# A nanobody against a Bacillaceae phycobilisome protein

The starting design is a nanobody that lays its three binding loops (CDRs) and part of its framework across a largely helical face of its target, a phycobilisome protein from Bacillaceae. Every structure and every shift in binding described here is computed, and none has been measured.

Target sequence: MIDIGKKYEEVISRSVKEIFVKYPELDEKFGERGRQKCYEDNVYHFQYLETSAGLGSAKVFTDYALWLNSVLVSRGMSTDHLIDNFRSIITALEAHPEVENGDKFTDHLHQAIYALEESDGTEEVDRPSL

Starting nanobody: QVQLQESGGGLVQAGGSLRLSCAASGNISGILAMGWYRQAPGKEREFVAGIALGLTFYADSVKGRFTISRDNAKNTVYLQMNSLKPEDTAVYYCAAYDSDENYLYWGQGTQVTVSS

This is the structural model for those sequences.
């Protein structure tokens, strides 16, 4: 099994850094544990990006994103934080053209952002079955 | 190399049910995801359902009617298809994504025909 955190370490680290630059209050509120959790969440994002690209279906990533947002919102997080996380990944991928499937990742991230923006005002999201 | 063997297709009346199976064999240690696709005559192959990392995913057209599941001990995925409609008529393909190889393996397909 490939270690996704190691494979995408530079892109993930860049995305996490940018999140905390934009939202410094998260560092004050949650400290190092919050940074570690953010990093772990981005590892999961890349696991599903790789799966979505490998299966050739943006639906895989967009359903993951909608499910994750419903979990995060139920815990008091803003949908905007997840959207900004995905935007930070897109920006980081632009800086890392050596990443295999980076174009597919970017496309699927855009589709997820669009889906999140549409759901924020209209519909409840059913989670994918476990 | 990974080999995928589909089974369970056939002819069924509208409203009926079928269960498709796909057994994976060979070097499967890198398989991250498995799924089902279908292709109707004159149409592009489309995603139907997938299973990865403990989550399942469905095309909108089959949600609530189809259920994907995996038996890890047998390295087999299943597609339970209920409330079948003539529009579900297609060749159904199993696929397996190997993340170590960054490669998508395909089965040979099984025909599902739903008569009205």
């Amino acid at each position: 099994m490939i270690d996704i955190g190691k494979k995408y370490e530079e892109v993930i680290s860049r995305s996490v850094k940018e999140i905390f630059v934009k939202y410094p209050e998260l560092d004050e509120k949650f400290g190092e544990r919050g940074r570690q959790k953010c990093y772990e969440d981005n590892v999961y994002h890349f696991q599903y990006l790789e799966t979505s690209a490998g299966l050739g279906s943006a639906k895989v990533f967009t359903d993951y994103a909608l499910w994750l947002n419903s979990v995060l919102v139920s815990r008091g997080m803003s949908t905007d934080h997840l959207i900004d996380n995905f935007r930070s990944i897109i920006t980081a991928l632009e800086a890392h053209p050596e990443v295999e499937n980076g174009d597919k990742f970017t496309d699927h991230l855009h589709q997820a952002i669009y889906a999140l923006e549409e759901s924020d005002g209209t519909e409840e999201v059913d989670r994918p079955s476990l | 190399q990974v080999q995928l063997q589909e089974s369970g297709g056939g002819l069924v009346q509208a409203g009926g049910s079928l269960r498709l199976s796909c057994a994976a064999s060979g070097n499967i240690s890198g398989i991250l995801a498995m799924g089902w696709y279908r292709q109707a005559p004159g149409k592009e192959r489309e995603f139907v359902a997938g299973i990865a990392l403990g989550l399942t995913f469905y095309a909108d057209s089959v949600k609530g009617r189809f259920t994907i599941s995996r038996d890890n001990a047998k390295n087999t995925v299943y597609l339970q298809m209920n409330s079948l409609k003539p529009e579900d008529t297609a060749v159904y393909y199993c696929a397996a994504y190997d993340s170590d190889e960054n490669y998508l393996y395909w089965g040979q397909g099984t025909q599902v025909t739903v008569s009205s």

Numbering runs sequentially along each chain, without an antibody scheme. The binder's CDR1 rests Leu32 on target Thr51 and Ala33 on target Leu55. CDR2 gathers Leu53, its own Leu55 and Phe57 around target Tyr48, while CDR3 sets Tyr97 against target Glu50 and Gly54. From the framework, Tyr37 hydrogen-bonds to the backbone of target Leu55, and Asp60 forms a salt bridge with target Lys59.

All changes are in the binder. Each mutant is built on the running best and compared with it.

## CDR2 and the target's tail

Q: What do L55I, T56L and D100L do together?

A: The mutant is predicted to bind far worse. In the starting binder, Leu55 touches target Tyr48 and Leu130, Thr56 hydrogen-bonds to Ser129 in the target's C-terminal tail, and Asp100 lies against target Ile2. Leucine lacks threonine's hydroxyl, which might loosen the hold on the tail, but the mutant has no reliable pose in which to check.

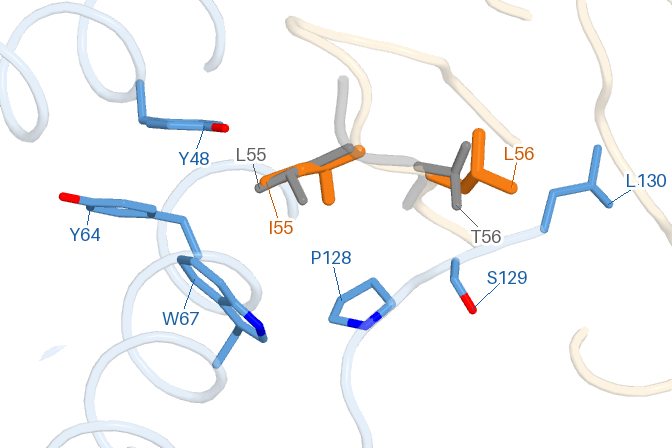
L55I and T56L near target Tyr48, Ser129 and Leu130, with old side chains gray, new ones orange and target residues blue. Dashes in these pictures mark polar contacts in a single prediction; the text follows the consensus of the predictions, so the two can differ.

Q: How about L53R with D100F?

A: Predicted affinity is lower. Arginine brings a charge to where binder Leu53 meets target Gln47 and Tyr48, and phenylalanine adds bulk beside target Ile2. Either could be unwelcome, and the new contacts are too uncertain to say which.

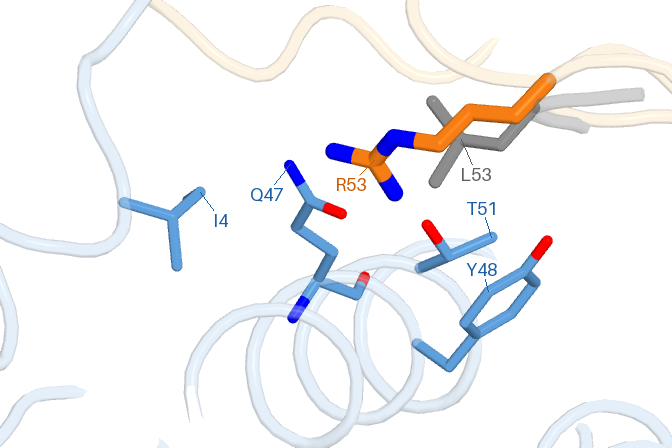
L53R overlaid on the earlier pose, beside target Gln47 and Tyr48.

Q: What if I28T accompanies L55I and T56L?

A: This combination is predicted to bind far worse, with no dependable placement. Binder Ile28, in CDR1, has no lasting target contact to lose. Suspicion therefore falls on the CDR2 pair, at least in this version of the loop.

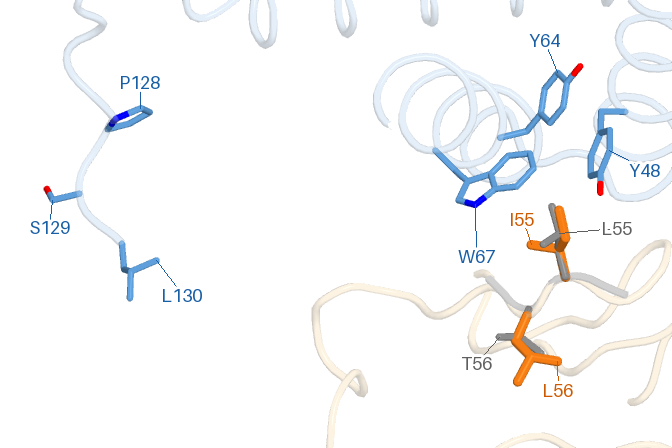
L55I and T56L with target Tyr48 and tail residues Pro128 to Leu130.

## The patch around target Tyr48

Q: Where do A33T, F57L and S99V lead?

A: They give much lower predicted affinity and an unsettled pose. Binder Phe57 spans target Tyr48, Val60 and Pro128, a surface that leucine may cover less well. Threonine could also crowd target Leu55, where the small Ala33 fits. Ser99, in CDR3, only grazes target Ile2 and Glu50 beforehand.

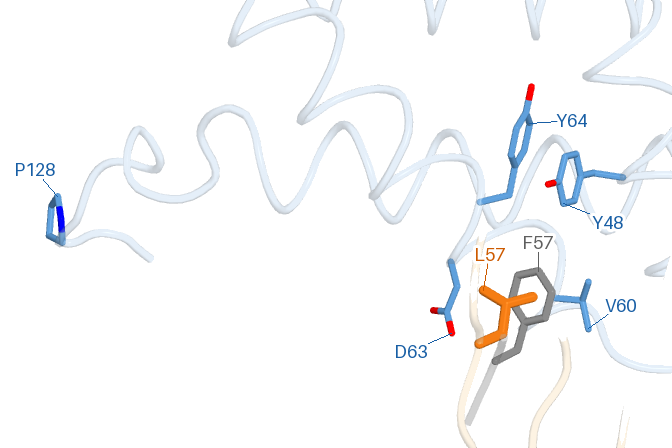
F57L among target Tyr48, Val60 and Pro128.

Q: What happens with L32T, A33I and L55F?

A: The nanobody is predicted to bind much worse. These changes shorten the side chain on target Thr51 and enlarge those facing target Leu55 and Tyr48. Hydrophobic packing depends on shape, so a poor fit is plausible, though no trustworthy structure shows one.

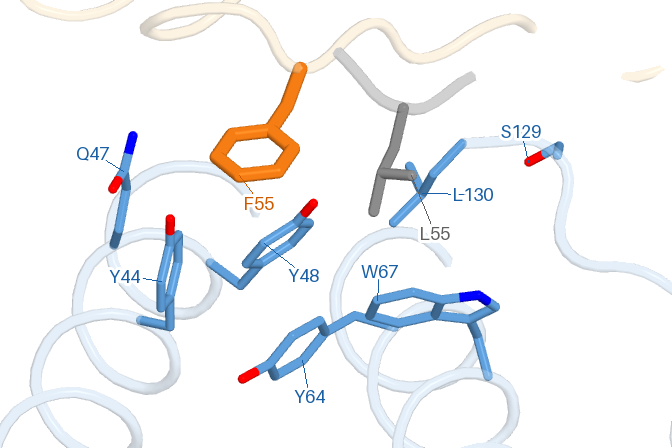
L55F near target Tyr48, Trp67 and Leu130.

Q: How does the binder take L55M, Y97I and N102D?

A: Predicted affinity is far lower, and the binding position is unclear. Binder Asn102, in CDR3, hydrogen-bonds to target Glu100 and Asn101. Aspartate's side chain cannot donate such bonds and may repel the glutamate. The mutant also loses the ring lying on target Glu50 and Gly54 and puts a more flexible chain beside target Tyr48.

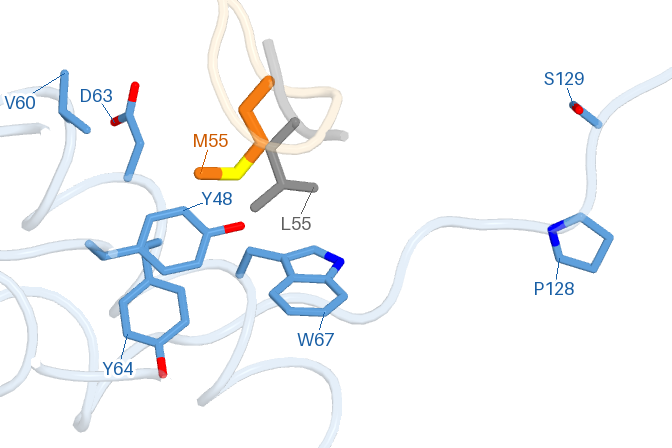
L55M with target Tyr48, Tyr64 and Trp67.

Q: And G54L, L55Y and F57Y, all in CDR2?

A: This mutant is predicted to bind far worse and cannot be placed with confidence. Binder Gly54 only brushes the target's tail, but glycine permits backbone turns that leucine resists. The tyrosines may also push hydroxyls into the packing around target Tyr48, which is costly without hydrogen-bond partners.

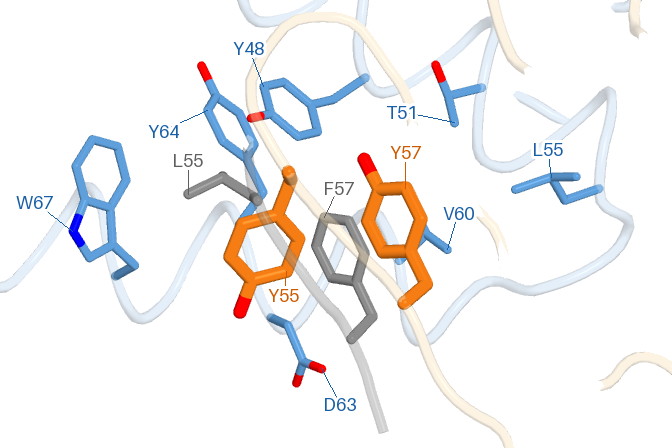
L55Y and F57Y beside target Tyr48, Val60 and Asp63.

Q: What comes of pairing L55A with L104F?

A: The pair gives much lower predicted affinity, leaving no clear pose. Alanine probably cannot span target Tyr48 and Leu130 as leucine does. Meanwhile, CDR3's Leu104, which skims target Gly54 and Leu55, becomes bulkier, so neither change can be singled out.

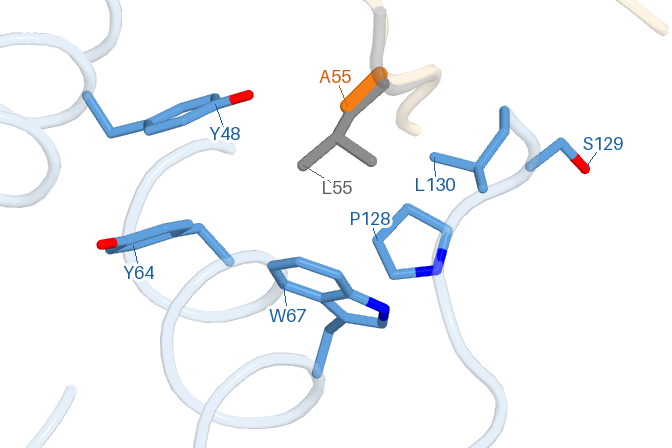
L55A overlaid on the earlier pose, near target Tyr48 and Leu130.

## CDR2 along the target's helices

Q: What does Y58W do alone?

A: It is predicted to bind far worse. Binder Tyr58 makes only glancing contact with target Lys59, Asp63 and Ser129, and the tryptophan's position is uncertain, so contacts do not explain the size of the loss. The larger ring might disturb CDR2 itself.

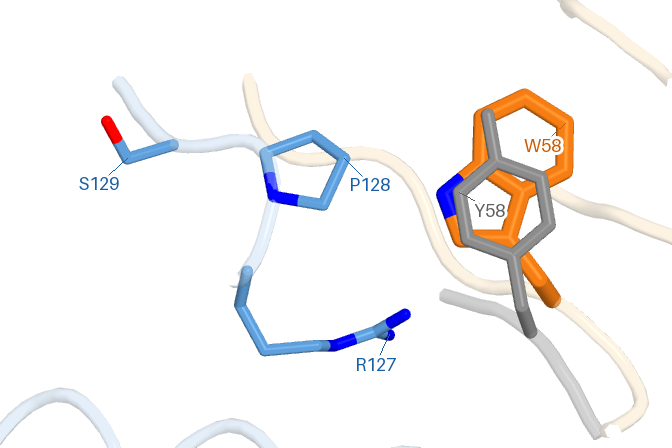
Y58W beside target Arg127, Pro128 and Ser129.

Q: How do F57G and L104T fare?

A: Predicted affinity is far lower, with no settled arrangement. Glycine removes the whole side chain resting on target Tyr48, Val60 and Pro128 and may slacken the loop. That seems a likelier cause than altering the binder's lightly engaged Leu104, although the two are not separated.

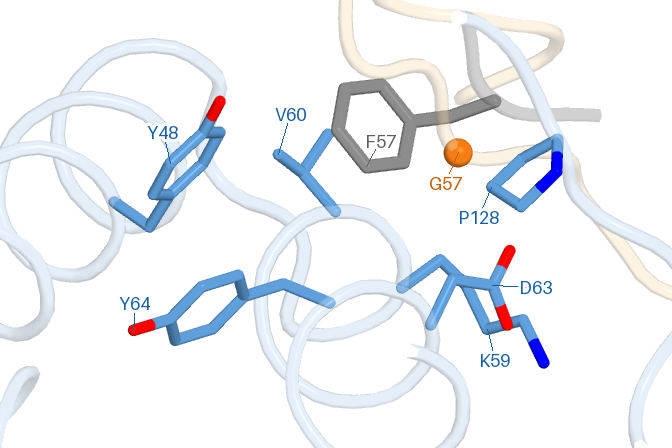
F57G with target Tyr48, Val60 and Pro128.

Q: What about L32G, F57V and Y97K?

A: Together they are predicted to bind much worse. Each loop gives up a packing group: leucine on target Thr51, phenylalanine by target Tyr48 and tyrosine on target Glu50. Lysine could in principle pair with that glutamate, but no convincing pose emerges. The starting design remains the running best.

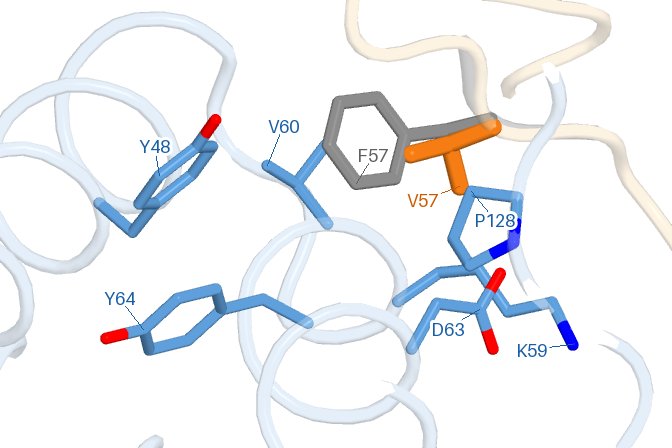
F57V overlaid on the earlier pose, near target Tyr48 and Val60.

Q: What if L53P accompanies L55I and T56L?

A: This mutant is predicted to bind far better and becomes the running best. The pose shifts. Pro53 has no steady contact where leucine touched target Gln47 and Tyr48. Instead, Ile55 packs against those residues and target Thr51, leaving target Leu130 behind, while Leu56 gives up threonine's hydrogen bonds to target Ser129.

Elsewhere, binder Phe57 trades target Tyr48 and Pro128 for Lys59, framework Phe47 gains target Leu55, and binder Asp60 approaches the like-charged target Asp63. Proline restricts the backbone, so it may shape CDR2 in a way that lets the branched isoleucine sit on the helix.

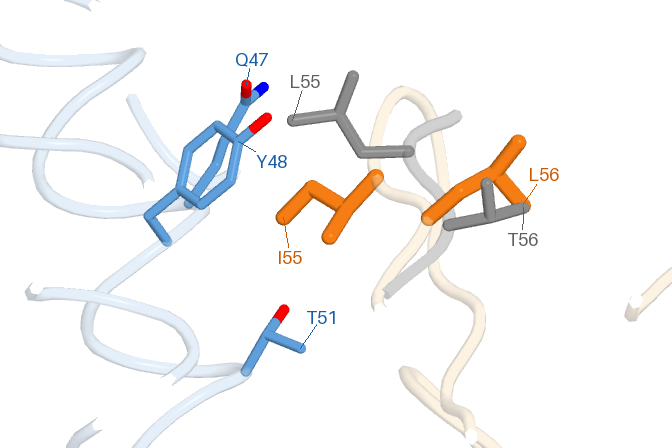
L55I and T56L by target Gln47, Tyr48 and Thr51, with the earlier binder overlaid on the mutant's pose.

Q: What do A33F and I55F do from here?

A: They make predicted affinity much lower and the placement uncertain. Binder Ala33 already touches target Leu55, and Ile55 lies against target Tyr48 and Thr51. One or both sites probably lack room for a phenyl ring.

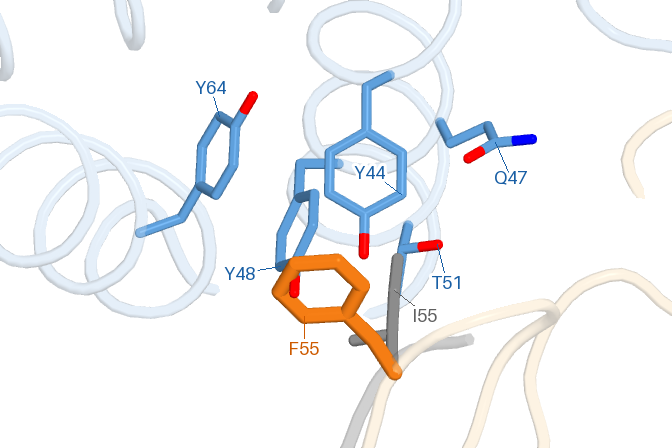
I55F overlaid on the earlier pose, beside target Gln47, Tyr48 and Thr51.

## CDR3 and the target's charged residues

Q: What does D100L do alone?

A: It is predicted to bind better and is carried forward. Asp100 only brushes target Ile2, and the leucine makes no steady contact, so direct packing does not explain the gain. Neighbouring binder Ser99, however, acquires hydrogen bonds to target Lys7 and Glu50. Removing a negative charge may help CDR3 settle near that glutamate.

This design also differs from the very first mutant only by L53P, which shows how strongly the prediction for the other three changes depends on the proline.

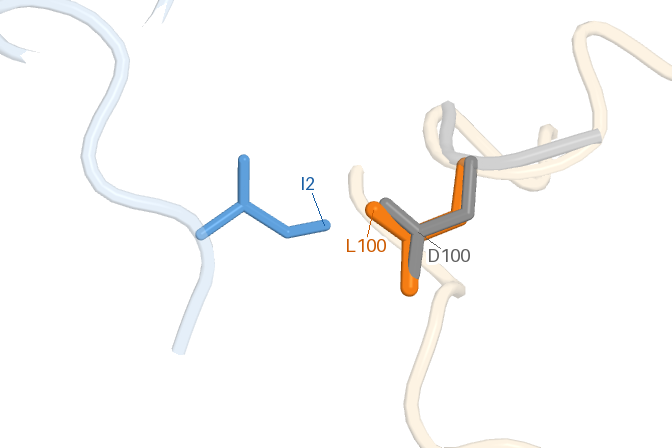
D100L beside target Ile2.

Q: Where do L56V and F57E lead?

A: Predicted affinity is higher, and both changes join the running best. Val56 reaches target Leu130, whereas Leu56 had no regular partner. Glu57 keeps phenylalanine's packing against target Lys59 and Val60 and adds a salt bridge to the lysine, though it also lies against the negative target Asp63.

The backbone of binder Tyr58 now hydrogen-bonds to target Lys59, and binder Asn102 switches a hydrogen bond from target Asn101 to Lys7. In the framework, Asp60 leaves target Asp63 and Phe47 loses target Val60. The new pairings plausibly outweigh the costs, but neither change earns the credit alone.

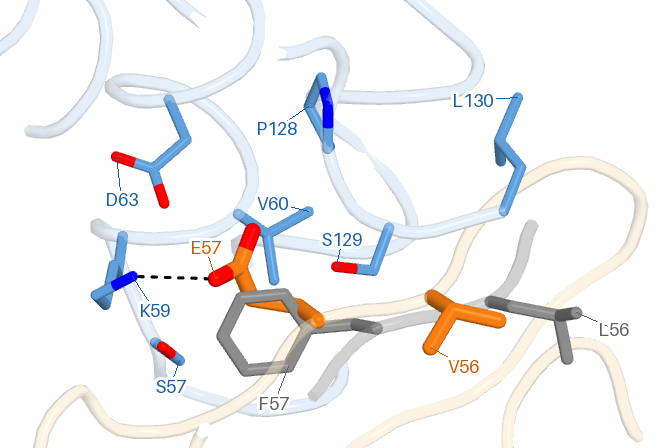
F57E and L56V with target Lys59, Val60, Asp63 and Leu130.

## CDR1 and its neighbouring loops

Q: How do L32N, I55L and Y97H fare?

A: The mutant is predicted to bind far worse, and its contacts cannot be read reliably. Asparagine puts a polar group where binder Leu32 meets target Ile2 and Glu50. Histidine may fall short of target Asn101, to which binder Tyr97 now hydrogen-bonds. Leucine, branched differently from isoleucine, may fit target Tyr48 and Thr51 less well in the shifted pose.

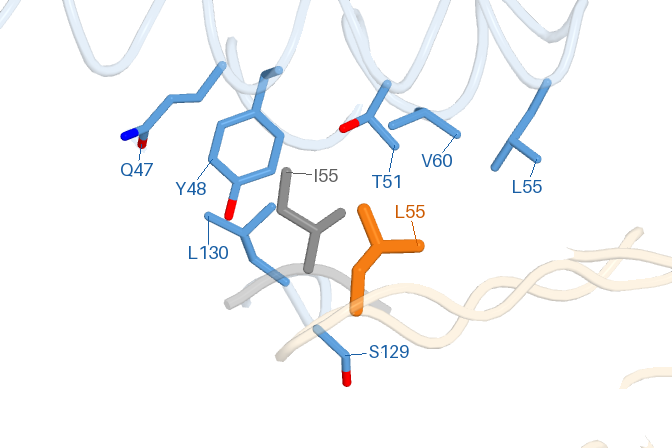
I55L near target Gln47, Tyr48 and Thr51.

Q: What happens with G35R and L100P?

A: Predicted affinity is far lower, with no well-defined pose. Binder Gly35 sits at the edge of contact with target Leu55, where a long, charged arginine may not fit. Leu100 touches target Ile2 in the running best, and proline could sacrifice that contact or bend CDR3.

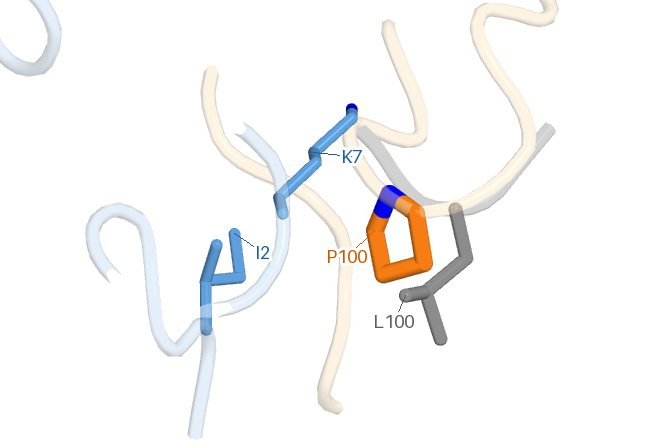
L100P beside target Ile2 and Lys7.

## The interface as a whole

The overall best design carries L53P, L55I, T56V, F57E and D100L, and it is predicted to bind far better than the start.

Final nanobody: QVQLQESGGGLVQAGGSLRLSCAASGNISGILAMGWYRQAPGKEREFVAGIAPGIVEYADSVKGRFTISRDNAKNTVYLQMNSLKPEDTAVYYCAAYDSLENYLYWGQGTQVTVSS

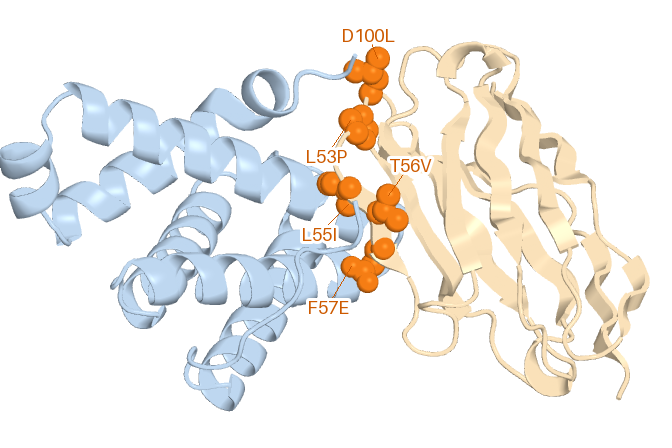
The whole final complex, with the target pale blue, the binder pale orange and side chains that differ from the start as orange spheres.

The predictions favor compact hydrophobic packing bordered by polar pairings. In CDR2, that means Ile55 on target Tyr48 and Thr51, provided Pro53 comes with it. As a pair, they favor the small, nonpolar Val56 on target Leu130 and the acidic Glu57 beside target Lys59, which binder Asp60 also engages. In CDR3, they prefer leucine to aspartate at 100, next to the hydrogen bonds that Ser99 and Asn102 make with target Lys7.

They also favor keeping the binder's nonpolar Leu32 by target Ile2, small Ala33 and hydrogen-bonding Tyr37 at target Leu55, and aromatic Tyr97 over target Glu50 and Gly54, although Tyr37 is never varied. They argue against tryptophan at binder position 58 and, less directly because other changes came along, against bulk at 33 or 35, rings at 55, smaller nonpolar residues in place of Phe57, and proline at 100.